# Design review: an antibody Fv against a Chloroflexota VOC family protein

The target was a VOC family protein from Chloroflexota.

Target sequence: MHTGMLWFDNDPRTTLSIKIQKAMDFYNKKFGRIPDLCLVHPSMLDSGQRQVELGKLVIRPYKPVMPGHLWIGVEDQK

Starting Fv, with the heavy and light chains each numbered sequentially: VH: QVQLVQSGAEVKKPGSSVKVSCKASGYTFTDYVISWVRQAPGQGLEWIGGIQPKYGVINYNAKFQGRVTITVDKSTTTAYMELSSLRSEDTAVYFCARSTGDGMPLALDVWGQGTTVTVSS VL: DIQMTQSPSSLSASVGDRVTITCKASQSGTEDVAWYQQKPGKAPKFLIYATSERASGVPDRFSGSGSGTDFTLTISSLQPEDFATYFCQQSYLLRWTFGQGTKLEIK

Folding the sequences together gives this model.
Amino acid sequence: MHTGMLWFDNDPRTTLSIKIQKAMDFYNKKFGRIPDLCLVHPSMLDSGQRQVELGKLVIRPYKPVMPGHLWIGVEDQK
Amino acid sequence: QVQLVQSGAEVKKPGSSVKVSCKASGYTFTDYVISWVRQAPGQGLEWIGGIQPKYGVINYNAKFQGRVTITVDKSTTTAYMELSSLRSEDTAVYFCARSTGDGMPLALDVWGQGTTVTVSS
Amino acid sequence: DIQMTQSPSSLSASVGDRVTITCKASQSGTEDVAWYQQKPGKAPKFLIYATSERASGVPDRFSGSGSGTDFTLTISSLQPEDFATYFCQQSYLLRWTFGQGTKLEIK
Repeated sequence: MHTGMLWFDNDPRTTLSIKIQKAMDFYNKKFGRIPDLCLVHPSMLDSGQRQVELGKLVIRPYKPVMPGHLWIGVEDQK
Repeated sequence: QVQLVQSGAEVKKPGSSVKVSCKASGYTFTDYVISWVRQAPGQGLEWIGGIQPKYGVINYNAKFQGRVTITVDKSTTTAYMELSSLRSEDTAVYFCARSTGDGMPLALDVWGQGTTVTVSS
Repeated sequence: DIQMTQSPSSLSASVGDRVTITCKASQSGTEDVAWYQQKPGKAPKFLIYATSERASGVPDRFSGSGSGTDFTLTISSLQPEDFATYFCQQSYLLRWTFGQGTKLEIK
């Protein structure tokens, strides 16, 4: 189960990793939790990548999340 | 000033189609999602679908899949929603709304004034 | 899809009252609940995003809170211009759903 928020960042001047870091910082400051999962559209990743890591954060492709958006949160394993 | 201005009210017969326009101004059109939301008389809000103009990617509410077409014209900064095979239960006010900007959680921060569509015989 | 159920469906209150409106999600998964105010014949007005962040220009008497499945909009001291219908909204994985609305009326 996943708990998190949807984030929009379409700024062409910043990389995906910078966009994700901004979203992580906001999420942590707002909800007091460090996110461990980010979902992005497959077109935002290199061809054939199933997941990418940014520190402890796992970045996975997920088609329902439109380009320019990301979902960021925690996997709830309870 | 950020603004969404919609086309005027429509009266339609069952089985016909309606196309509503939403003219955006005061911001970079391709940087924000445009969503369409409707409100039947005395009812709540129902999301129809949305488009990211930069990529041309569209997401429809499954309830409307097959009857709705959402498009944009980047040169006129205008979004369109066309609903076909109209029924009396499609009578509603149709709103366009823009997403929040870059580096923010997603919400609908600017709304058009609404377009009343009446479907009657 | 996540259903959003608001309570109460309508509420009568006086100027100066503290008002609480609740929105309950059918399942967990969203922390990004938004709130909108709508007056008759007008488009909805953006109030709250990310559960508790006020939109630009929204008075500080409006506050949001919640987690899991339970979310709340509070108006700390009701003003005459606050009589309207209020909607919560979730956008879990771009599957947007709204609560059915809570109509706030003058007593």

All structures and binding outcomes here were computed, and none was measured.

## The light loops and CDR-H3

The first variant combined heavy D102→T with light D32→N/L94→F. The starting design could not be placed reliably on the target, so the old residues had no assignable contacts. With these edits, the binder was predicted to grip the target less well. Its placement was still uncertain, leaving no structural explanation, and the start remained the working design.

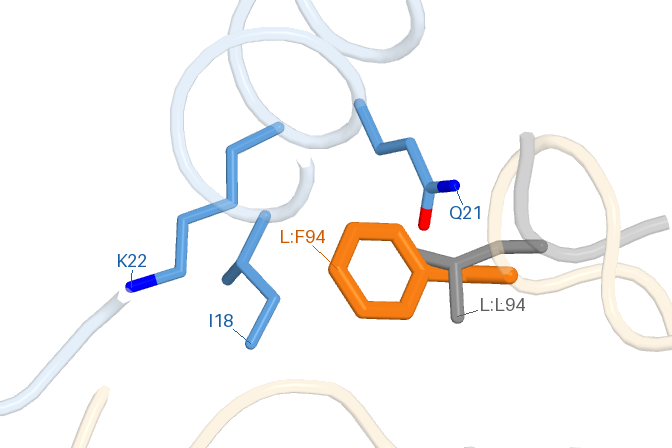
Light L94→F near target I18, Q21 and K22, with the old binder laid onto the new pose (old side chain gray, new one orange, target residues blue). Throughout, dashed lines are the polar contacts of just the one model drawn; the text goes by what most predictions agree on, which may be fewer bonds.

Heavy L106→V shortened a CDR-H3 side chain whose contacts were likewise unknown. The variant was predicted to show stronger binding than the start and became the working design. It had a credible pose, in which heavy V106 made a backbone-to-backbone hydrogen bond with target L6 and lay against the target strand at L6, W7 and F8. A side chain smaller than leucine probably let the loop come close enough to pair with that strand.

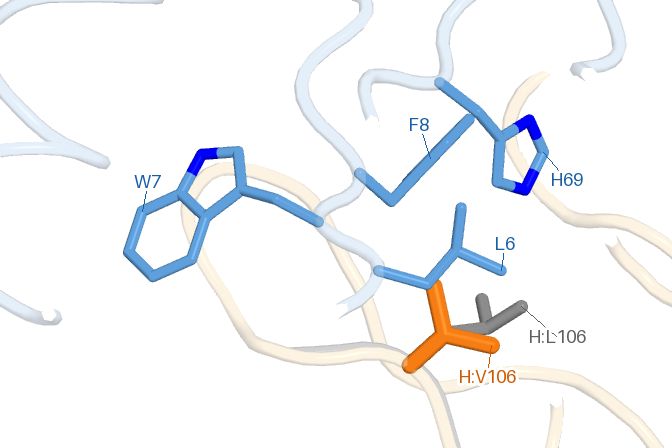
Heavy L106→V with target L6, W7, F8 and H69.

Light S91→V/L94→Y changed CDR-L3, where the serine had only grazed target L6 and the leucine had rested against target L6, V65, M66 and H69. Once both edits were in the sequence, predicted affinity was higher, and both were carried forward. Light V91 sat against target L6, while light Y94 kept the leucine's partners, reached target P64 and hydrogen-bonded to target H69. Fuller nonpolar contact and the new polar bond may each have helped, but this variant did not separate them.

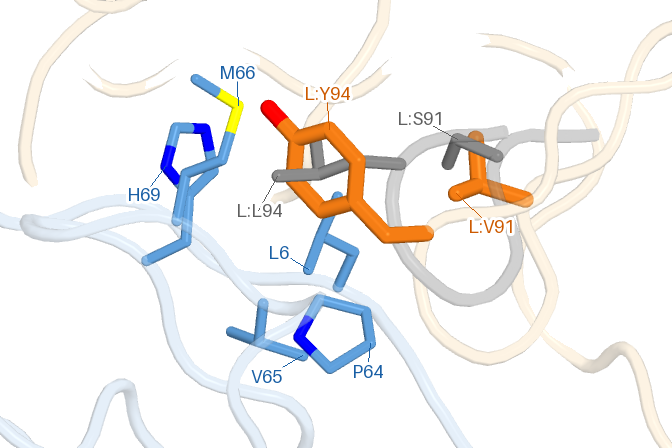
Light S91→V/L94→Y with target L6, P64, V65, M66 and H69.

## CDR-L1, CDR-H1 and the patch around target H69

Light E31→F replaced a CDR-L1 glutamate that had touched target T3, Y27 and F31. It had also made a hydrogen bond to target Y27, a salt bridge with target R33 and a backbone bond with target G4. The binder was expected to bind far less tightly, and the edit was dropped. The phenylalanine merely brushed target G4. Despite its aromatic residues, this site apparently needed a carboxylate to satisfy the arginine and the tyrosine hydroxyl.

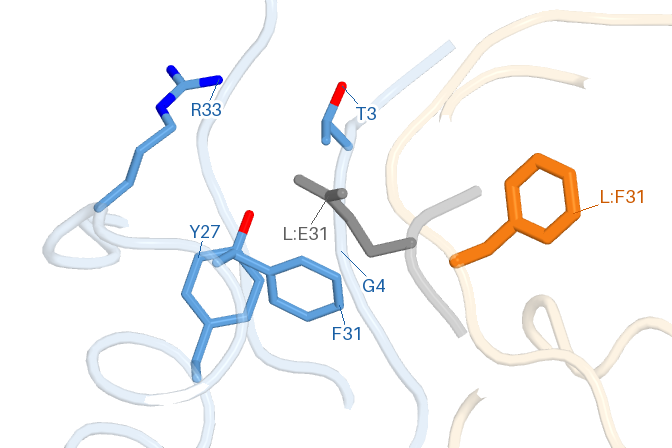
Light E31→F with target T3, G4, Y27, F31 and R33.

The next variant paired heavy D31→Y with light Y94→L. The CDR-H1 aspartate had only skimmed target F8 and N10, whereas the tyrosine had covered target L6 and P64 to M66 and bonded to target H69. In predicted binding, this was a step backward from the working design. Heavy Y31 gained a backbone hydrogen bond to target N10 and contact with target P12, but light L94 lost target P64 and H69. That loss plausibly outweighed the gains, although heavy D102 also ended up near the like-charged target D11.

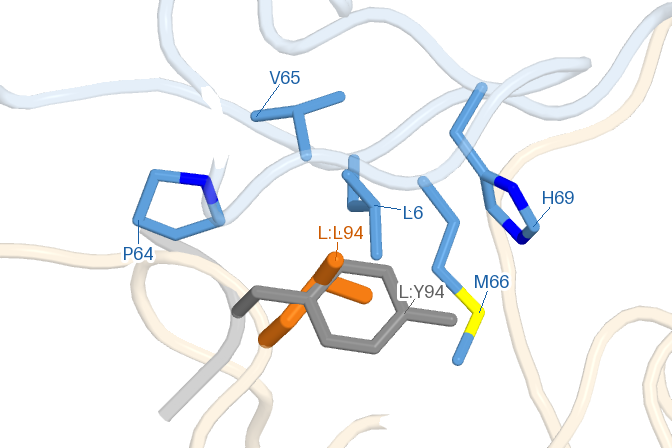
Light Y94→L with target L6, P64, V65, M66 and H69.

## CDR-H3 beside target F8

Heavy G103→K put a long, charged side chain on a glycine whose backbone had hydrogen-bonded to that of target F8. In the model, this binder gripped the target far worse and no longer had a dependable pose. The strand pairing probably left no room for a large side chain, or required a backbone conformation that glycine adopts most easily.

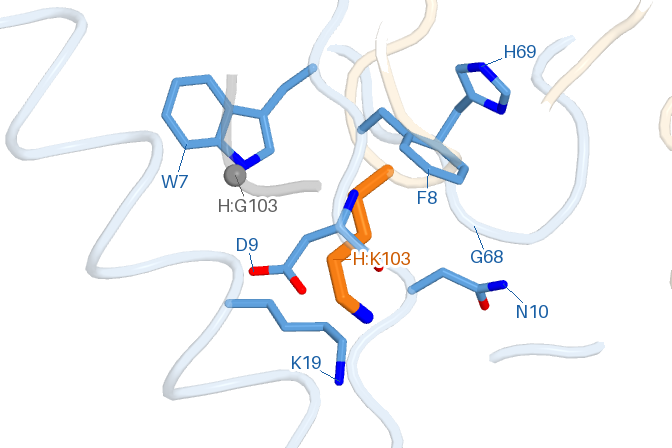
Heavy G103→K, laid onto the earlier design's pose, with target W7, F8, D9, N10, K19, G68 and H69.

Heavy G101→W enlarged a nearby glycine that had been in only marginal contact with target F8. The variant was predicted to show weaker binding than the working design. The tryptophan made no better contact with target F8, so its bulk bought nothing. The contacts did not explain the decline, though strain in the loop was one possibility.

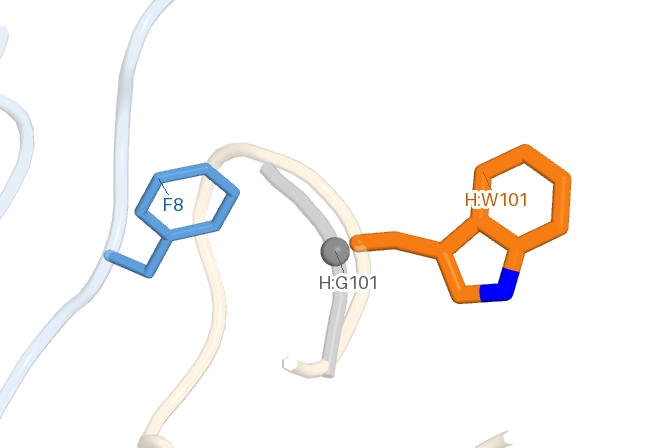
Heavy G101→W beside target F8.

Heavy I51→F/G103→I came with light A50→V. Heavy I51 in CDR-H2 had grazed target M66, heavy G103 had paired with target F8, and light A50 in CDR-L2 had leaned on target F26. With these edits in place, computed affinity was far lower, and the working design stood. No reliable pose remained. Since the lysine had also undone the pose, losing heavy G103 was the likeliest cause, but the other edits could not be judged separately.

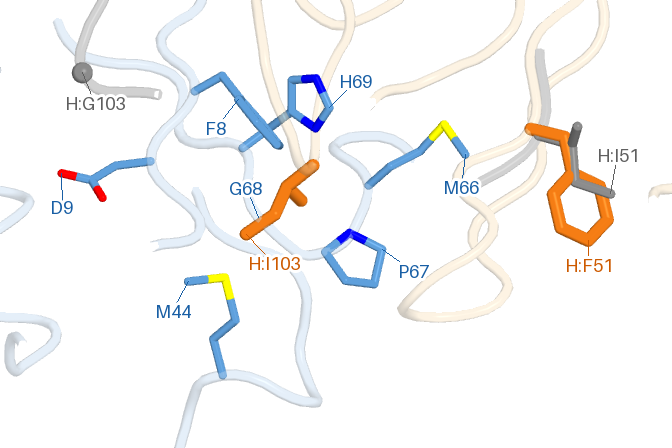
Heavy I51→F/G103→I, laid onto the earlier design's pose, with target F8, D9, M44 and M66 to H69.

## CDR-L3 and its neighbouring loops

Light A50→D/Y94→W altered the alanine beside target F26 and the tyrosine that had spanned target L6, P64 to M66 and H69. The binder was expected to bind less tightly, so neither edit was kept. Light D50 retained target F26 and added a salt bridge and a backbone hydrogen bond with target K30. Light W94, however, lost target P64, V65 and the hydrogen bond to H69, and heavy V106 slipped off target W7 and F8. The larger ring may have fitted poorly, or the new pull toward the target helix may have shifted the binder.

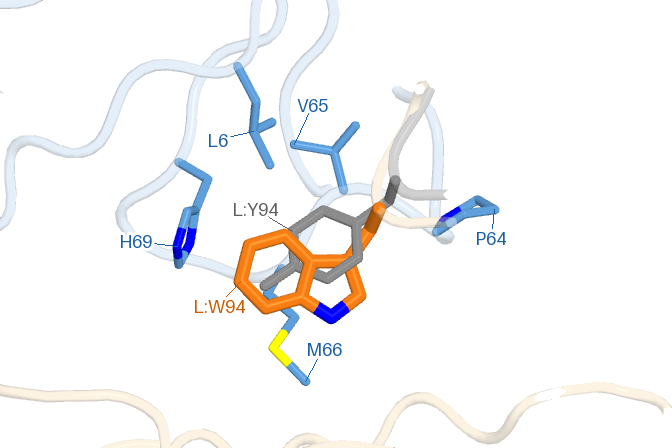
Light Y94→W with target L6, P64, V65, M66 and H69.

Heavy G101→I was combined with light V91→S. The glycine had scarcely reached target F8, and the valine had pressed on target L6. In modelled binding, the pair fell behind the working design. The isoleucine gained no real contact, the serine only brushed target L6, and light Y92 lost target W71. Thinner nonpolar cover of target L6 was a reasonable explanation, but so was added bulk at heavy 101, given the earlier tryptophan.

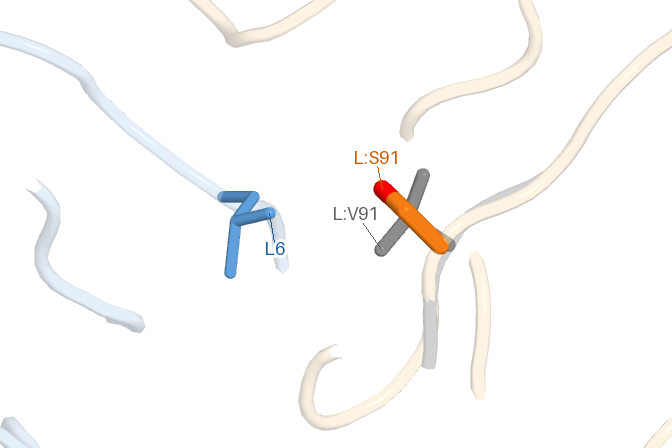
Light V91→S beside target L6.

Heavy Y55→W/V106→A was tried with light L93→V. Heavy Y55 in CDR-H2 had rested on target P67, heavy V106 had lain along target L6 to F8, and light L93 had touched target Y62 and W71. This binder was predicted to grip the target better, and all three edits entered the working design.

Heavy W55 stayed on target P67, and light V93 added target L39 to the leucine's partners. Heavy A106 gave up target W7 and F8 but kept its contact and backbone bond with target L6, which light W96 now reached too. The smaller side chains may have allowed closer seating, although no single edit could be credited. Heavy D102 again approached target D11, so that like-charge pairing did not rule out a gain.

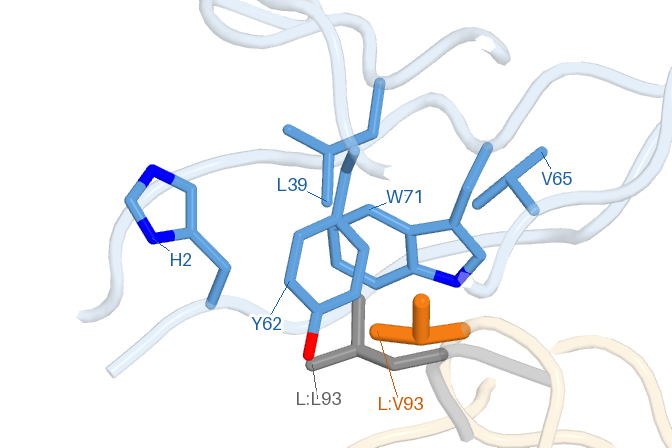
Light L93→V with target H2, L39, Y62, V65 and W71.

## CDR-H3 and the contacts around target M66

Heavy T100→G/P105→L was joined by light Y94→V. The threonine had only skimmed target F8, the proline had nestled against target M5, W7 and F26, and the tyrosine had held its patch around target M66 and H69. The variant was predicted to show far weaker binding than the working design, and it could not be positioned with confidence. Adding a glycine while removing a proline may have loosened CDR-H3, and valine could offer neither the reach nor the hydroxyl of tyrosine.

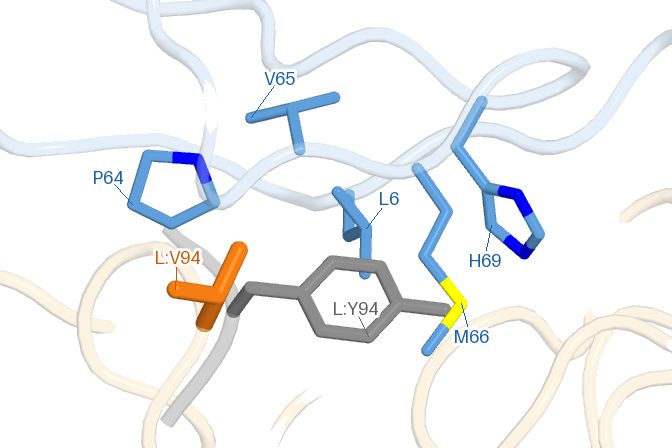
Light Y94→V with target L6, P64, V65, M66 and H69.

Heavy V33→E/D102→S/M104→S followed. The CDR-H1 valine had contacted target M66 and H69, and the methionine had paired with target F8 through its backbone. The aspartate had bonded to the backbone of target N10 while lying against the acidic target D9 and D11. Once these edits were made, predicted affinity was lower, and they were set aside.

Heavy S102 removed the like-charge contacts and added a hydrogen bond to target N10, and heavy S104 kept the backbone pairing. Heavy E33 hydrogen-bonded to target H69 but left target M66, while nearby heavy-chain contacts rearranged. Placing a charge at a largely nonpolar contact may have cost more than the relief of repulsion returned.

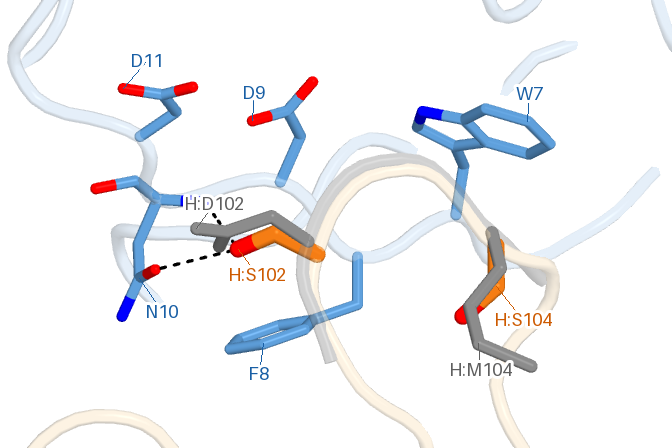
Heavy D102→S/M104→S with target W7, F8, D9, N10 and D11.

## CDR-L1 and the outer heavy loops

Heavy Y32→F/N59→L accompanied light E31→W. Heavy Y32 had touched target F8, and heavy N59 had contacted target M66 and bonded to the backbone of target P64. Light E31 had engaged target T3, Y27, F31 and R33. The binder was expected to bind far less tightly. The new heavy residues kept target F8 and M66, but the bond to target P64 disappeared, and light W31 only grazed target T3 and G4. As with phenylalanine at light 31, losing the bonds to target Y27 and R33 was probably the main cost.

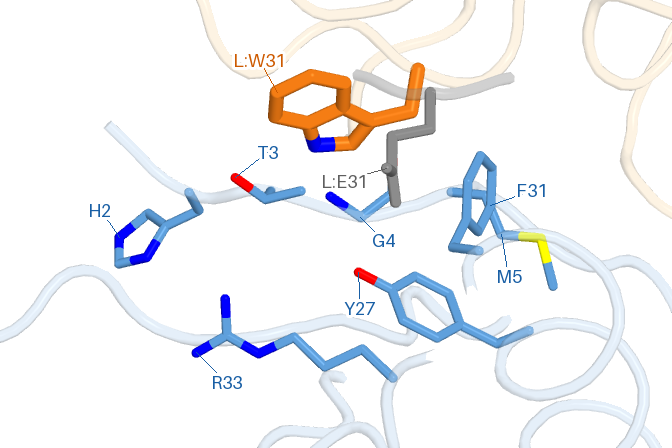
Light E31→W with target H2 to M5, Y27, F31 and R33.

Light G29→P/E31→D/Y49→F changed the same glutamate, a glycine that had paired with the backbone of target G4, and a framework tyrosine with no consistent target contact. In predicted binding, this was a step down from the working design. Light D31 preserved the bonds to target Y27 and R33 and made its own backbone bond with target G4, while light F49 stayed uninvolved. Light P29 lost the glycine's pairing, and light Y92 lost its bond to the backbone of target H2. Proline, which is rigid and lacks an amide hydrogen, was the likelier culprit, though it was not tested alone.

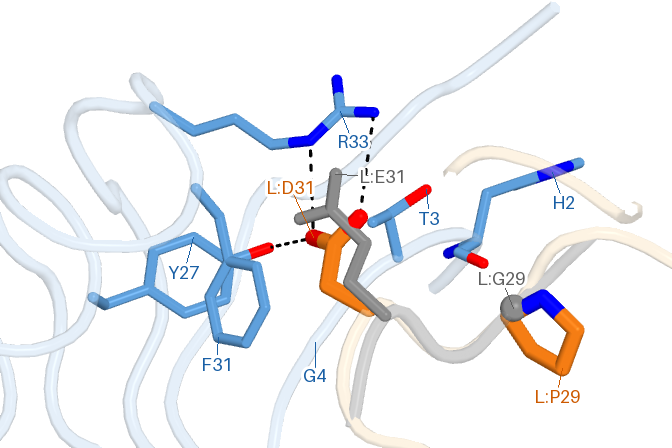
Light G29→P/E31→D with target H2, T3, G4, Y27, F31 and R33.

Heavy D31→N/Q52→N was combined with light T30→S. Heavy D31 had made a backbone hydrogen bond to target N10, heavy Q52 had rested on target P67, and light T30 had lightly touched target T3 and G4. This binder was predicted to grip the target about as well as the working design, which was retained. Heavy N31 kept the bond to target N10, heavy N52 bonded to the backbone of target P67, and light S30 remained peripheral. Heavy V57 lost target H41 and M66, so small gains and losses may have cancelled.

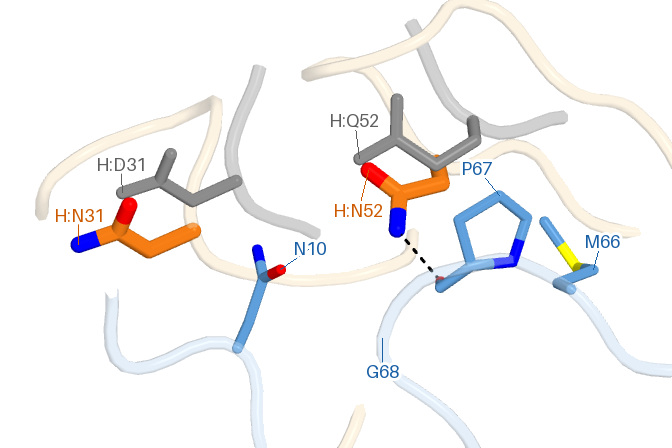
Heavy D31→N/Q52→N with target N10, M66, P67 and G68.

## The whole interface

The best design carried heavy Y55→W/L106→A and light S91→V/L93→V/L94→Y. It had a confidently modelled interface and was predicted to bind far better than the start.

Final Fv: VH: QVQLVQSGAEVKKPGSSVKVSCKASGYTFTDYVISWVRQAPGQGLEWIGGIQPKWGVINYNAKFQGRVTITVDKSTTTAYMELSSLRSEDTAVYFCARSTGDGMPAALDVWGQGTTVTVSS VL: DIQMTQSPSSLSASVGDRVTITCKASQSGTEDVAWYQQKPGKAPKFLIYATSERASGVPDRFSGSGSGTDFTLTISSLQPEDFATYFCQQVYVYRWTFGQGTKLEIK

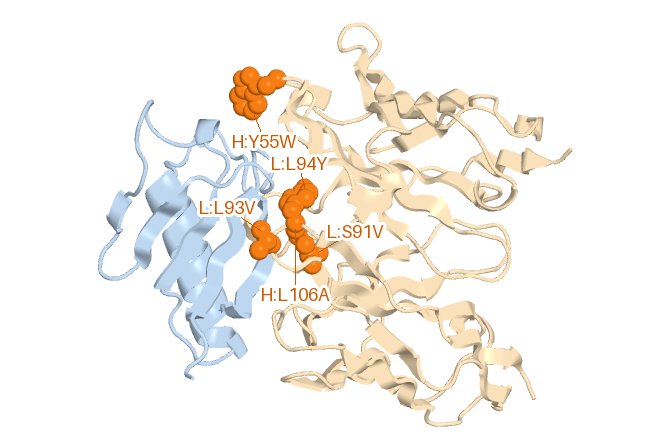
The whole final complex, with the target pale blue, the binder pale orange and side chains that differ from the start as orange spheres.

The predictions favored a binder that paired its backbone with the target strand from G4 to F8, through light G29 and heavy G103, M104 and A106. That arrangement went with glycine at heavy 101 and 103 and a small side chain, alanine or valine, at heavy 106. Heavy P105 covered target M5, W7 and F26.

Around the strand, they favored an acidic residue at light 31 for target Y27 and R33, and tyrosine at light 94 to cover target P64 to M66 and bond to target H69. The best combinations also had valines at light 91 and 93 and an aromatic ring at heavy 55, although these preferences, like that for light Y94, rested on grouped edits.

The predictions argued most clearly against bulk at the two CDR-H3 glycines and aromatics at light 31. With less certainty, they disfavored proline at light 29, a negative charge at heavy 33 and removal of heavy P105. Conservative edits at heavy 31, heavy 52 and light 30 were tolerated together, but an added hydrogen bond or salt bridge did not improve predicted binding when established nonpolar contacts were lost alongside it.